# A minibinder against a VapC toxin

A phenylalanine projects from a helix at one end of this binding site, on a type II toxin-antitoxin system VapC family toxin from *Methanobrevibacter woesei*. No experiments were done: structures and binding outcomes alike are computational predictions.

Target sequence: MIFLDSSYLIALMLKQDRNYKKASDLKTTIFNERIIINNTVLSEVLNSFNKYNSPNLEHNVNNMFKFDIDYLTEQDYKKALTYYRYYNTAINFSDCTILVTMNKYNTDKIVSFDSDFNKIKGIINISF

Starting 64-residue binder: QTERERLRERLLILAQLSKAGGDEEMDEEDEEKIEDEVDRFLDMYEAAQAMKKSKKGKGNGKKN

Co-folded model of the target and the binder:
């Protein structure tokens, strides 16, 4: 199982992103494993759509909902706060919710262009 | 659901997101092209897996 971070999905959807080609090439690396995102990643990707005037907004939104999505509970946010305090706020709260989802689904694999995940013990960032 | 169907669903989601990154409006023809590309990739992927199985059997059975 692999968690997909918003930085990967945004790069995949934006031809001018410096990681567009790498994101596109990774599709055939990750397709043979189960994929999970959470509602933090969903919201970040949907929010990125204001950066460009794409005629394909409805298509993109519909495709985002085809993923398996962990919808975080209040208890999950309390766990994310524990991570946030542990890392002394050096990892932003949104990324702490990703750690909660990854722990919930027993996965140590992420695809992210954010190098901060490379610094977390026990996390394998496939994009690096 | 079959293994191929699971692989197809995941790869198709990613391929459709990647195509939508263009500045042109997508239509049914564009979506069909994406599906055909995914299905061709999966045909090649399955053929490669089948060749591994056949090659493994041949390698065991013949050296002489």
């Amino acid at each position: 199982m692999i968690f997909l971070d918003s930085s990967y999905l945004i790069a995949l959807m934006l031809k001018q992103d410096r990681n567009y080609k790498k994101a596109s090439d990774l599709k055939t690396t990750i397709f043979n494993e189960r994929i999970i995102i959470n509602n933090t990643v969903l919201s970040e990707v949907l929010n990125s759509f204001n950066k460009y005037n794409s005629p394909n907004l409805e298509h993109n939104v519909n495709n985002m909902f085809k993923f398996d999505i962990d919808y975080l509970t209040e208890q999950d946010y309390k766990k994310a706060l524990t991570y946030y305090r542990y890392y002394n706020t050096a990892i932003n709260f949104s990324d702490c919710t990703i750690l909660v989802t990854m722990n919930k689904y027993n996965t140590d694999k992420i695809v992210s262009f954010d190098s901060d995940f490379n610094k977390i013990k026990g996390i394998i960032n496939i994009s690096f | 659901q079959t293994e191929r169907e699971r692989l197809r669903e995941r790869l198709l989601i990613l391929a459709q997101l990647s195509k939508a990154g263009g500045d042109e409006e997508m239509d049914e023809e564009d979506e069909e092209k994406i599906e055909d590309e995914v299905d061709r990739f999966l045909d090649m992927y399955e053929a490669a897996q089948a060749m591994k199985k056949s090659k493994k059997g041949k390698g065991n059975g013949k050296k002489n």

That phenylalanine, the target's Phe31, was surrounded by Leu7 and Leu11 from the binder's first helix and Phe41, Leu42 and Tyr45 from its second. Further along, binder Ile13, Leu14 and Leu17 covered a hydrophobic patch including target Leu12, Met13 and Phe67. The binder's connecting loop lay against target Pro55, Asn56 and His59. Every substitution below was made in the binder, starting from the running best.

## 1. Aspartate 23 to glutamate

With aspartate 23 changed to glutamate, predicted engagement with the target was essentially preserved. Both side chains only grazed target Pro55 from the loop, so the extra methylene found little to do. The starting design remained the running best.

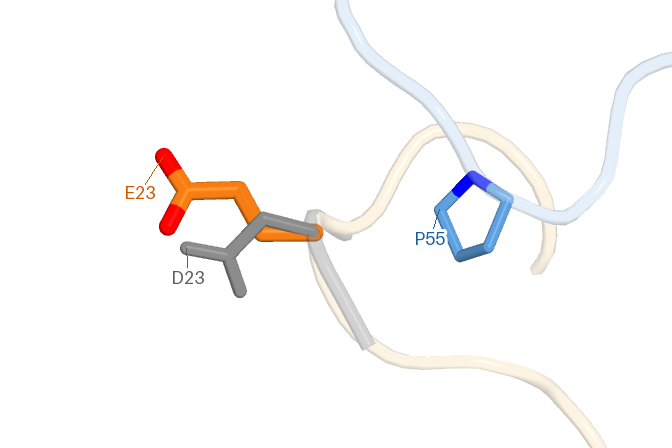
Aspartate 23 to glutamate near Pro55, with the old side chain gray, the new one orange and the target blue. The close-ups each come from a single predicted structure, whose polar contacts are dashed; the text counts only contacts that most of the models share.

## 2. Glutamate 9 to lysine, lysine 19 to glutamine

After these two substitutions, the modelled complex held about as well as before. Neither original residue in the first helix had a steady partner. Lys9 merely brushed target Lys66 and Gln19 made no lasting contact, suggesting that both positions were peripheral. Neither substitution was kept.

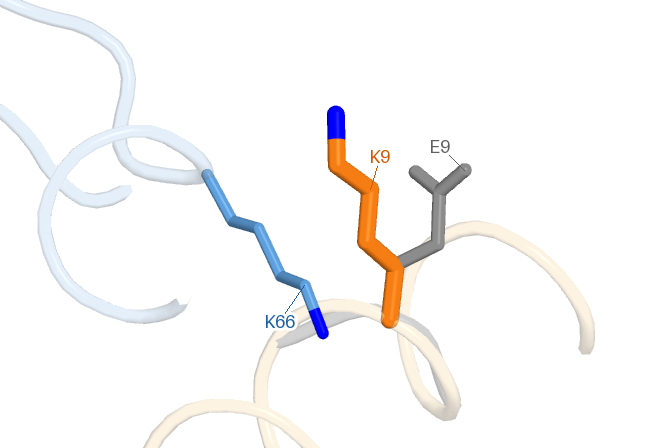
Glutamate 9 to lysine, with target Lys66.

## 3. Glutamine 16 to asparagine

Changing glutamine 16 to asparagine was expected to leave binding much the same. The shorter amide gave up a hydrogen bond to target Lys66 and rested against target His59 instead. That bond was apparently dispensable, or the new contact made up for it. Gln16 stayed.

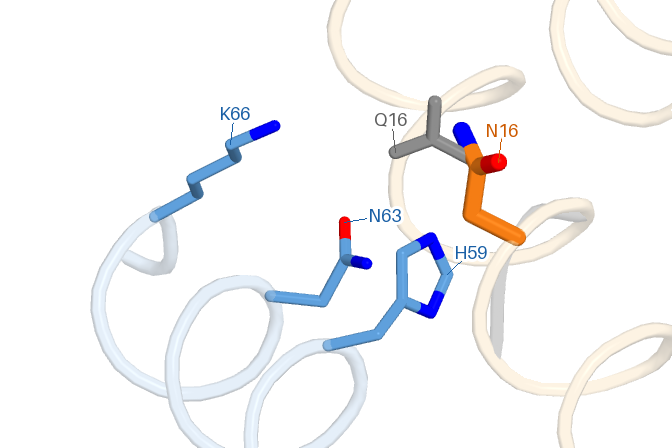
Glutamine 16 to asparagine, with target His59, Asn63 and Lys66.

## 4. Methionine 26 to valine, aspartate 27 to threonine, methionine 51 to alanine

With these three substitutions, the binder was predicted to bind more avidly, and it became the running best. In the loop, Val26 kept methionine's backbone hydrogen bond to target Asn56 and its packing against Asn56 and His59. Positions 27 and 51 had no steady contacts before or after.

Nearby, binder Leu17 reached target Asn60, Ala20 met target Asn56, and Gly21 formed a main-chain hydrogen bond with target Lys15. Beta-branched valine and threonine may have steadied the loop, but no single substitution could be credited.

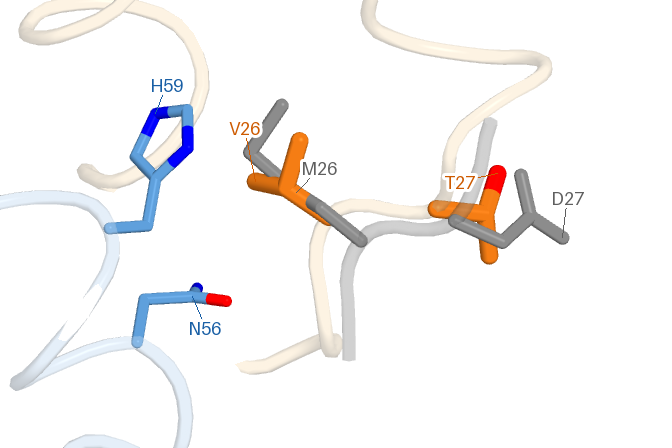
Methionine 26 to valine and aspartate 27 to threonine, with target Asn56 and His59.

## 5. Leucine 17 to tryptophan, tyrosine 45 to tryptophan

For this pair of tryptophans, the predicted consequence was a large loss of binding, and both were discarded. Leu17 had sat among target Met13, Asn60, Asn63, Met64 and Phe67. The indole went deeper, reaching target Leu9, Leu12, Val45 and Phe49 and hydrogen-bonding to the Leu9 backbone. Trp45 lay against target Phe31, as tyrosine had.

Meanwhile, binder Arg10, Leu11 and Leu14 lost their respective contacts with target Ile35, Lys27 and Leu12. The bulk at 17 may have disturbed the seating of the helix, although Trp45 could have contributed.

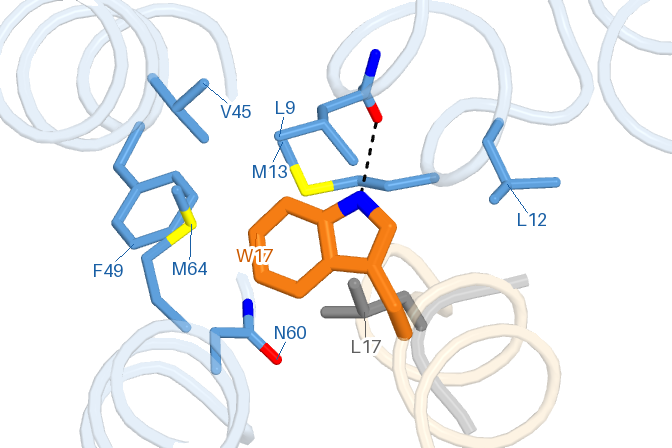
Leucine 17 to tryptophan, with target Leu9, Leu12, Met13, Val45, Phe49, Asn60 and Met64.

## 6. Alanine 15 to aspartate, phenylalanine 41 to valine

The mutant carrying both substitutions underperformed the running best in predicted binding and was dropped. Asp15 made a salt bridge with target Lys27, which alanine had only skimmed. Val41, however, lost the phenyl ring's contacts with target Thr28 and Phe31. The missing packing plausibly outweighed the new ion pair, though this mutant could not separate them.

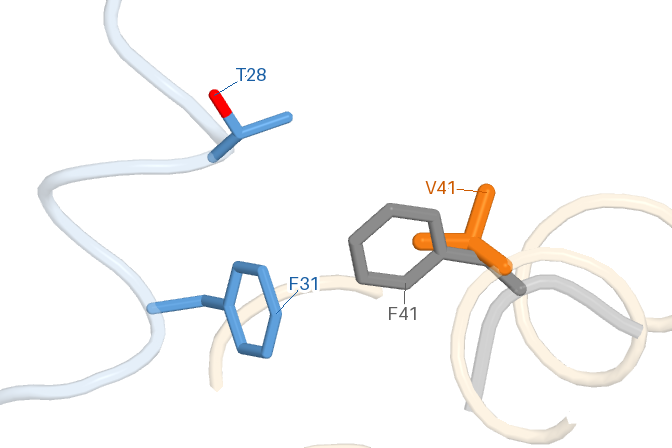
Phenylalanine 41 to valine, with target Thr28 and Phe31.

## 7. Phenylalanine 41 to methionine

With methionine replacing phenylalanine 41, predicted engagement was impaired. Methionine scarcely reached target Thr28 and no longer met target Phe31. As the only substitution, it showed that hydrophobicity alone was insufficient here. Together with the valine mutant, it suggested that a broad, flat ring suited this spot. Phe41 was retained.

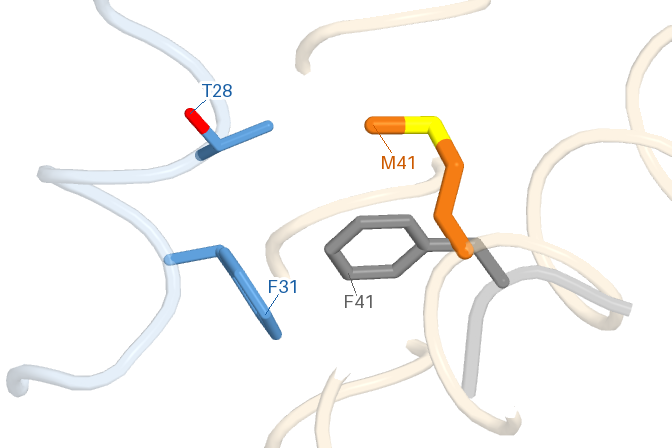
Phenylalanine 41 to methionine, with target Thr28 and Phe31.

## 8. Leucine 7 to isoleucine, glutamine 16 to asparagine, leucine 17 to lysine

Owing to these three substitutions, the predicted complex weakened greatly, and the mutant was rejected. No reliable binding mode emerged, so its contacts could not be read. Leu7 had touched target Phe31 and Asn32, and Gln16 had by now settled against target His59 and Asn63.

Asn16 had been tolerated earlier. The likeliest culprit was Lys17, which would put a charge beside target Met13 and Phe67, but Ile7 could not be cleared.

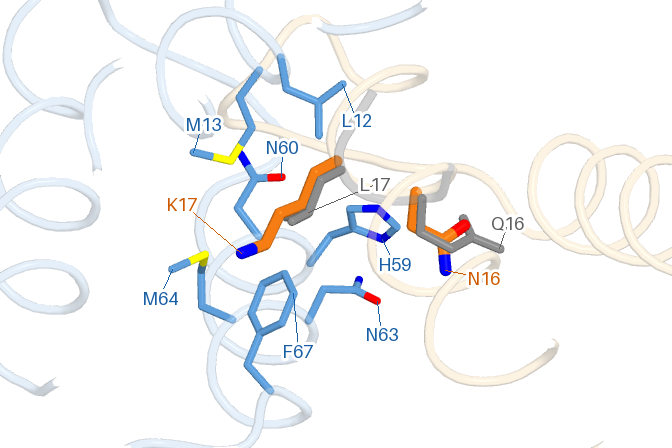
Leucine 17 to lysine and glutamine 16 to asparagine, laid onto the earlier design's pose, with target residues including Met13, His59, Asn63 and Phe67.

## 9. Serine 18 to aspartate, glycine 22 to glutamine

Together, these substitutions were expected to strengthen the complex, and both entered the running best. Ser18 had touched target Leu12 and hydrogen-bonded to target Tyr20 and Lys27. Asp18 kept the Leu12 contact, hydrogen-bonded to Tyr20 and Ser24, and formed a salt bridge with Lys27. A carboxylate was a natural partner for this cluster of hydroxyls and positive charge.

In the loop, Gln22 added a hydrogen bond to target Tyr20, where glycine had only grazed target Lys15 and Asn56. Either substitution, or both, could have supplied the gain.

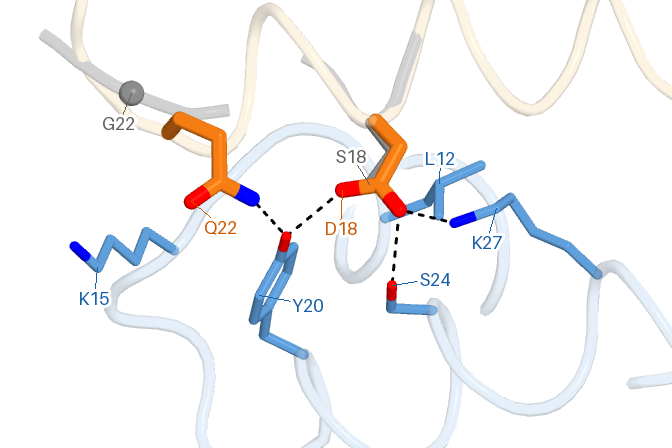
Serine 18 to aspartate and glycine 22 to glutamine, with target Leu12, Lys15, Tyr20, Ser24 and Lys27.

## 10. Arginine 10 to asparagine

With arginine 10 changed to asparagine, the binder was predicted to bind about as before. Asparagine preserved the hydrogen bonds to the backbone of target Phe31 and Glu33, while binder Arg6 picked up one to the Glu33 backbone. Hydrogen bonding therefore seemed to matter more at position 10 than charge or length. The running best kept Arg10.

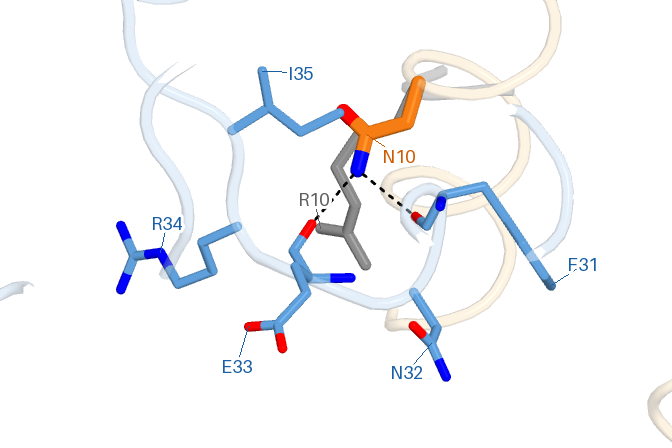
Arginine 10 to asparagine, with the target segment from Phe31 to Ile35.

## 11. Leucine 7 to arginine, isoleucine 13 to threonine, aspartate 18 to alanine

These three substitutions brought a loss in predicted binding and were not kept. Arg7 stayed against target Phe31 and hydrogen-bonded to target Asn32. Thr13 retained target Phe67 but lost isoleucine's contact with Lys66. Ala18 touched only target Leu12, giving up the polar network with Tyr20, Ser24 and Lys27. This was consistent with a useful role for Asp18, without isolating it.

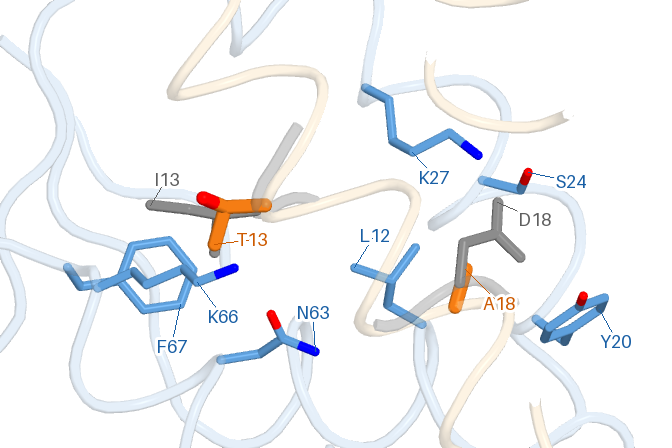
Aspartate 18 to alanine and isoleucine 13 to threonine, with target residues including Tyr20, Ser24, Lys27, Lys66 and Phe67.

## 12. Glutamate 25 to phenylalanine

The glutamate 25 to phenylalanine mutant roughly matched the running best in computed binding and did not replace it. The ring settled against target Pro55, which glutamate had hardly reached, but binder Ala20 lost touch with target Asn56. Aromatic rings often stack well against proline, yet this contact at the rim brought no evident advantage.

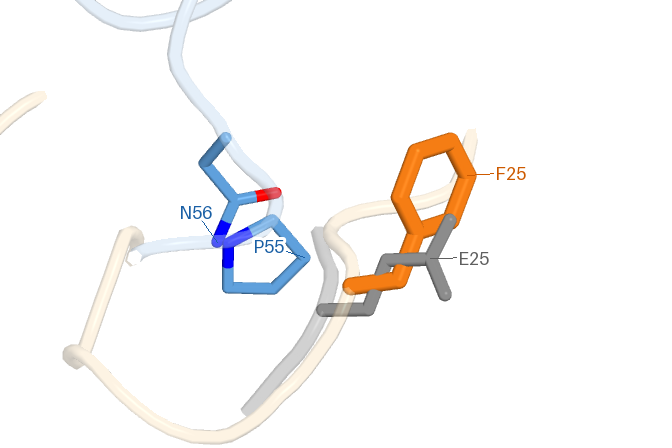
Glutamate 25 to phenylalanine, with target Pro55 and Asn56.

## 13. Leucine 17 to methionine, glutamate 25 to tyrosine, leucine 42 to phenylalanine

Once the binder took on these three substitutions, predicted engagement was severely impaired, and none was carried forward. Met17 extended to target Leu9, Leu12 and Met64 while leaving Asn63. Tyr25 hydrogen-bonded to target Asn56 and lay against His59. Phe42 lost leucine's contact with target Phe31, and binder Gln16 came away from target His59.

Since a ring had been tolerated at 25, suspicion fell mainly on positions 17 and 42, though the contacts did not readily explain so large a drop.

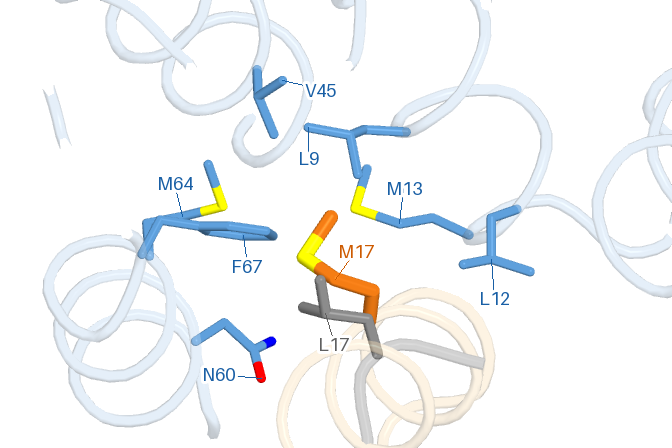
Leucine 17 to methionine, with target Leu9, Leu12, Met13, Val45, Asn60, Met64 and Phe67.

## 14. Leucine 14 to aspartate, leucine 17 to asparagine

With both leucines replaced, the modelled complex weakened drastically, and the mutant was set aside. It could not be placed on the target with any confidence. Leu14 had nestled among target Leu12, Lys27, Ile30 and Phe67, with Leu17 alongside on Met13 and Phe67. Burying a carboxylate and an amide there would probably cost them their water with little in return.

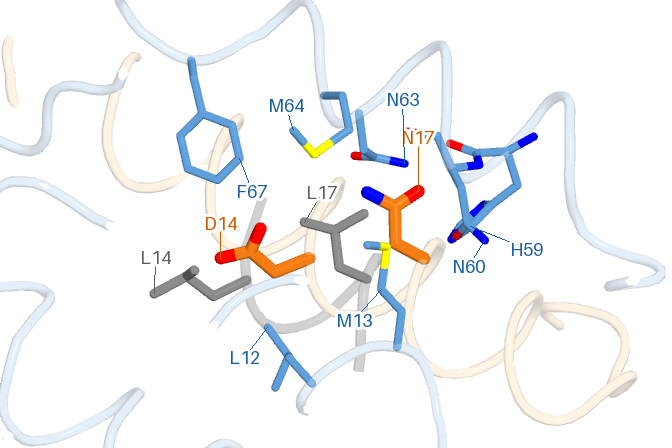
Leucine 17 to asparagine and leucine 14 to aspartate, laid onto the earlier design's pose, with target residues including Leu12, Met13 and Phe67.

## 15. Glycine 21 to alanine

Changing glycine 21 to alanine was expected to strengthen the complex, and this mutant became the running best. Ala21 kept the main-chain hydrogen bond to target Lys15 and gained packing against target Met13, Leu14, Lys15 and Tyr20. The gain belonged to this substitution alone. Its methyl group probably filled a small hollow, and alanine's helical preference may also have steadied the end of the first helix.

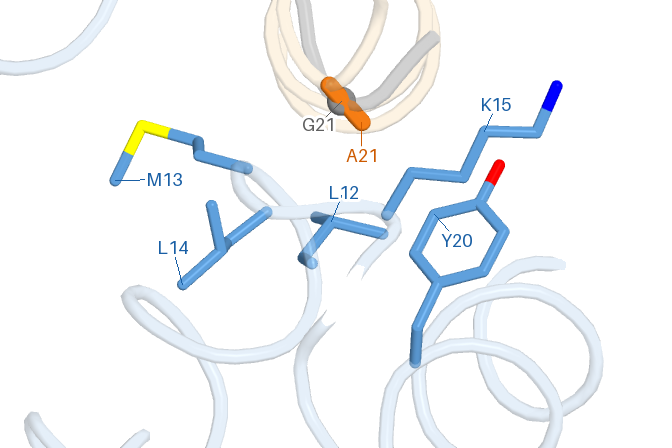
Glycine 21 to alanine, with target Leu12, Met13, Leu14, Lys15 and Tyr20.

## 16. Arginine 10 to tyrosine, isoleucine 13 to valine

With these two substitutions, the binder was predicted to bind far less avidly, and neither was kept. No dependable bound arrangement was found. A rigid tyrosine may have been unable to reproduce the hydrogen bonds that arginine and asparagine made to the backbone of target Phe31 and Glu33. Valine may also have covered target Lys66 and Phe67 less fully than isoleucine. Their effects could not be separated.

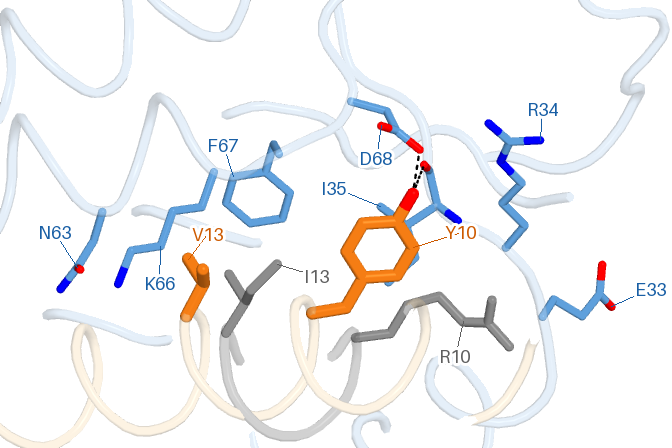
Arginine 10 to tyrosine and isoleucine 13 to valine, laid out with target residues including Glu33, Arg34, Ile35, Lys66 and Phe67.

## The resulting design

The best design was mutant 15, which carried Asp18, Ala21, Gln22, Val26, Thr27 and Ala51. Its predicted binding was far better than that of the starting design, and its interface was modelled with confidence.

Final sequence: QTERERLRERLLILAQLDKAAQDEEVTEEDEEKIEDEVDRFLDMYEAAQAAKKSKKGKGNGKKN

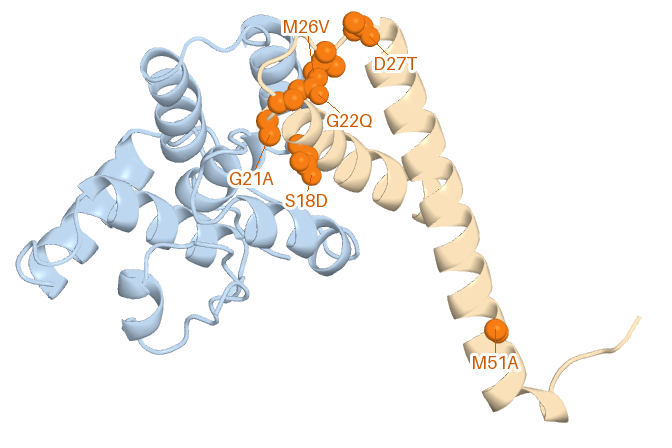
The whole final complex, with the target pale blue, the binder pale orange and side chains that differ from the start as orange spheres.

## What this target wants from a binder

The predictions favored an aliphatic core of binder Ile13, Leu14 and Leu17 over target Leu12, Met13 and Phe67. Around target Phe31, they favored an aromatic ring at binder position 41, supported by the original Leu7, Leu11 and Tyr45. Position 10 seemed to need a hydrogen-bond donor able to reach the target backbone, with arginine and asparagine both serving.

Toward the loop, they favored a small methyl side chain at 21 and, as a pair, Asp18 and Gln22 facing the target's polar cluster of Tyr20, Ser24 and Lys27. Val26 kept the loop against target Asn56 and His59, while positions 9, 16, 19, 23 and 25 tolerated at least one replacement.

The predictions argued against removing the ring at 41, putting polar groups into the leucine core, or reaching deeper from 17. Every mutant that replaced Leu17 fared far worse in predicted binding, although each also carried other substitutions.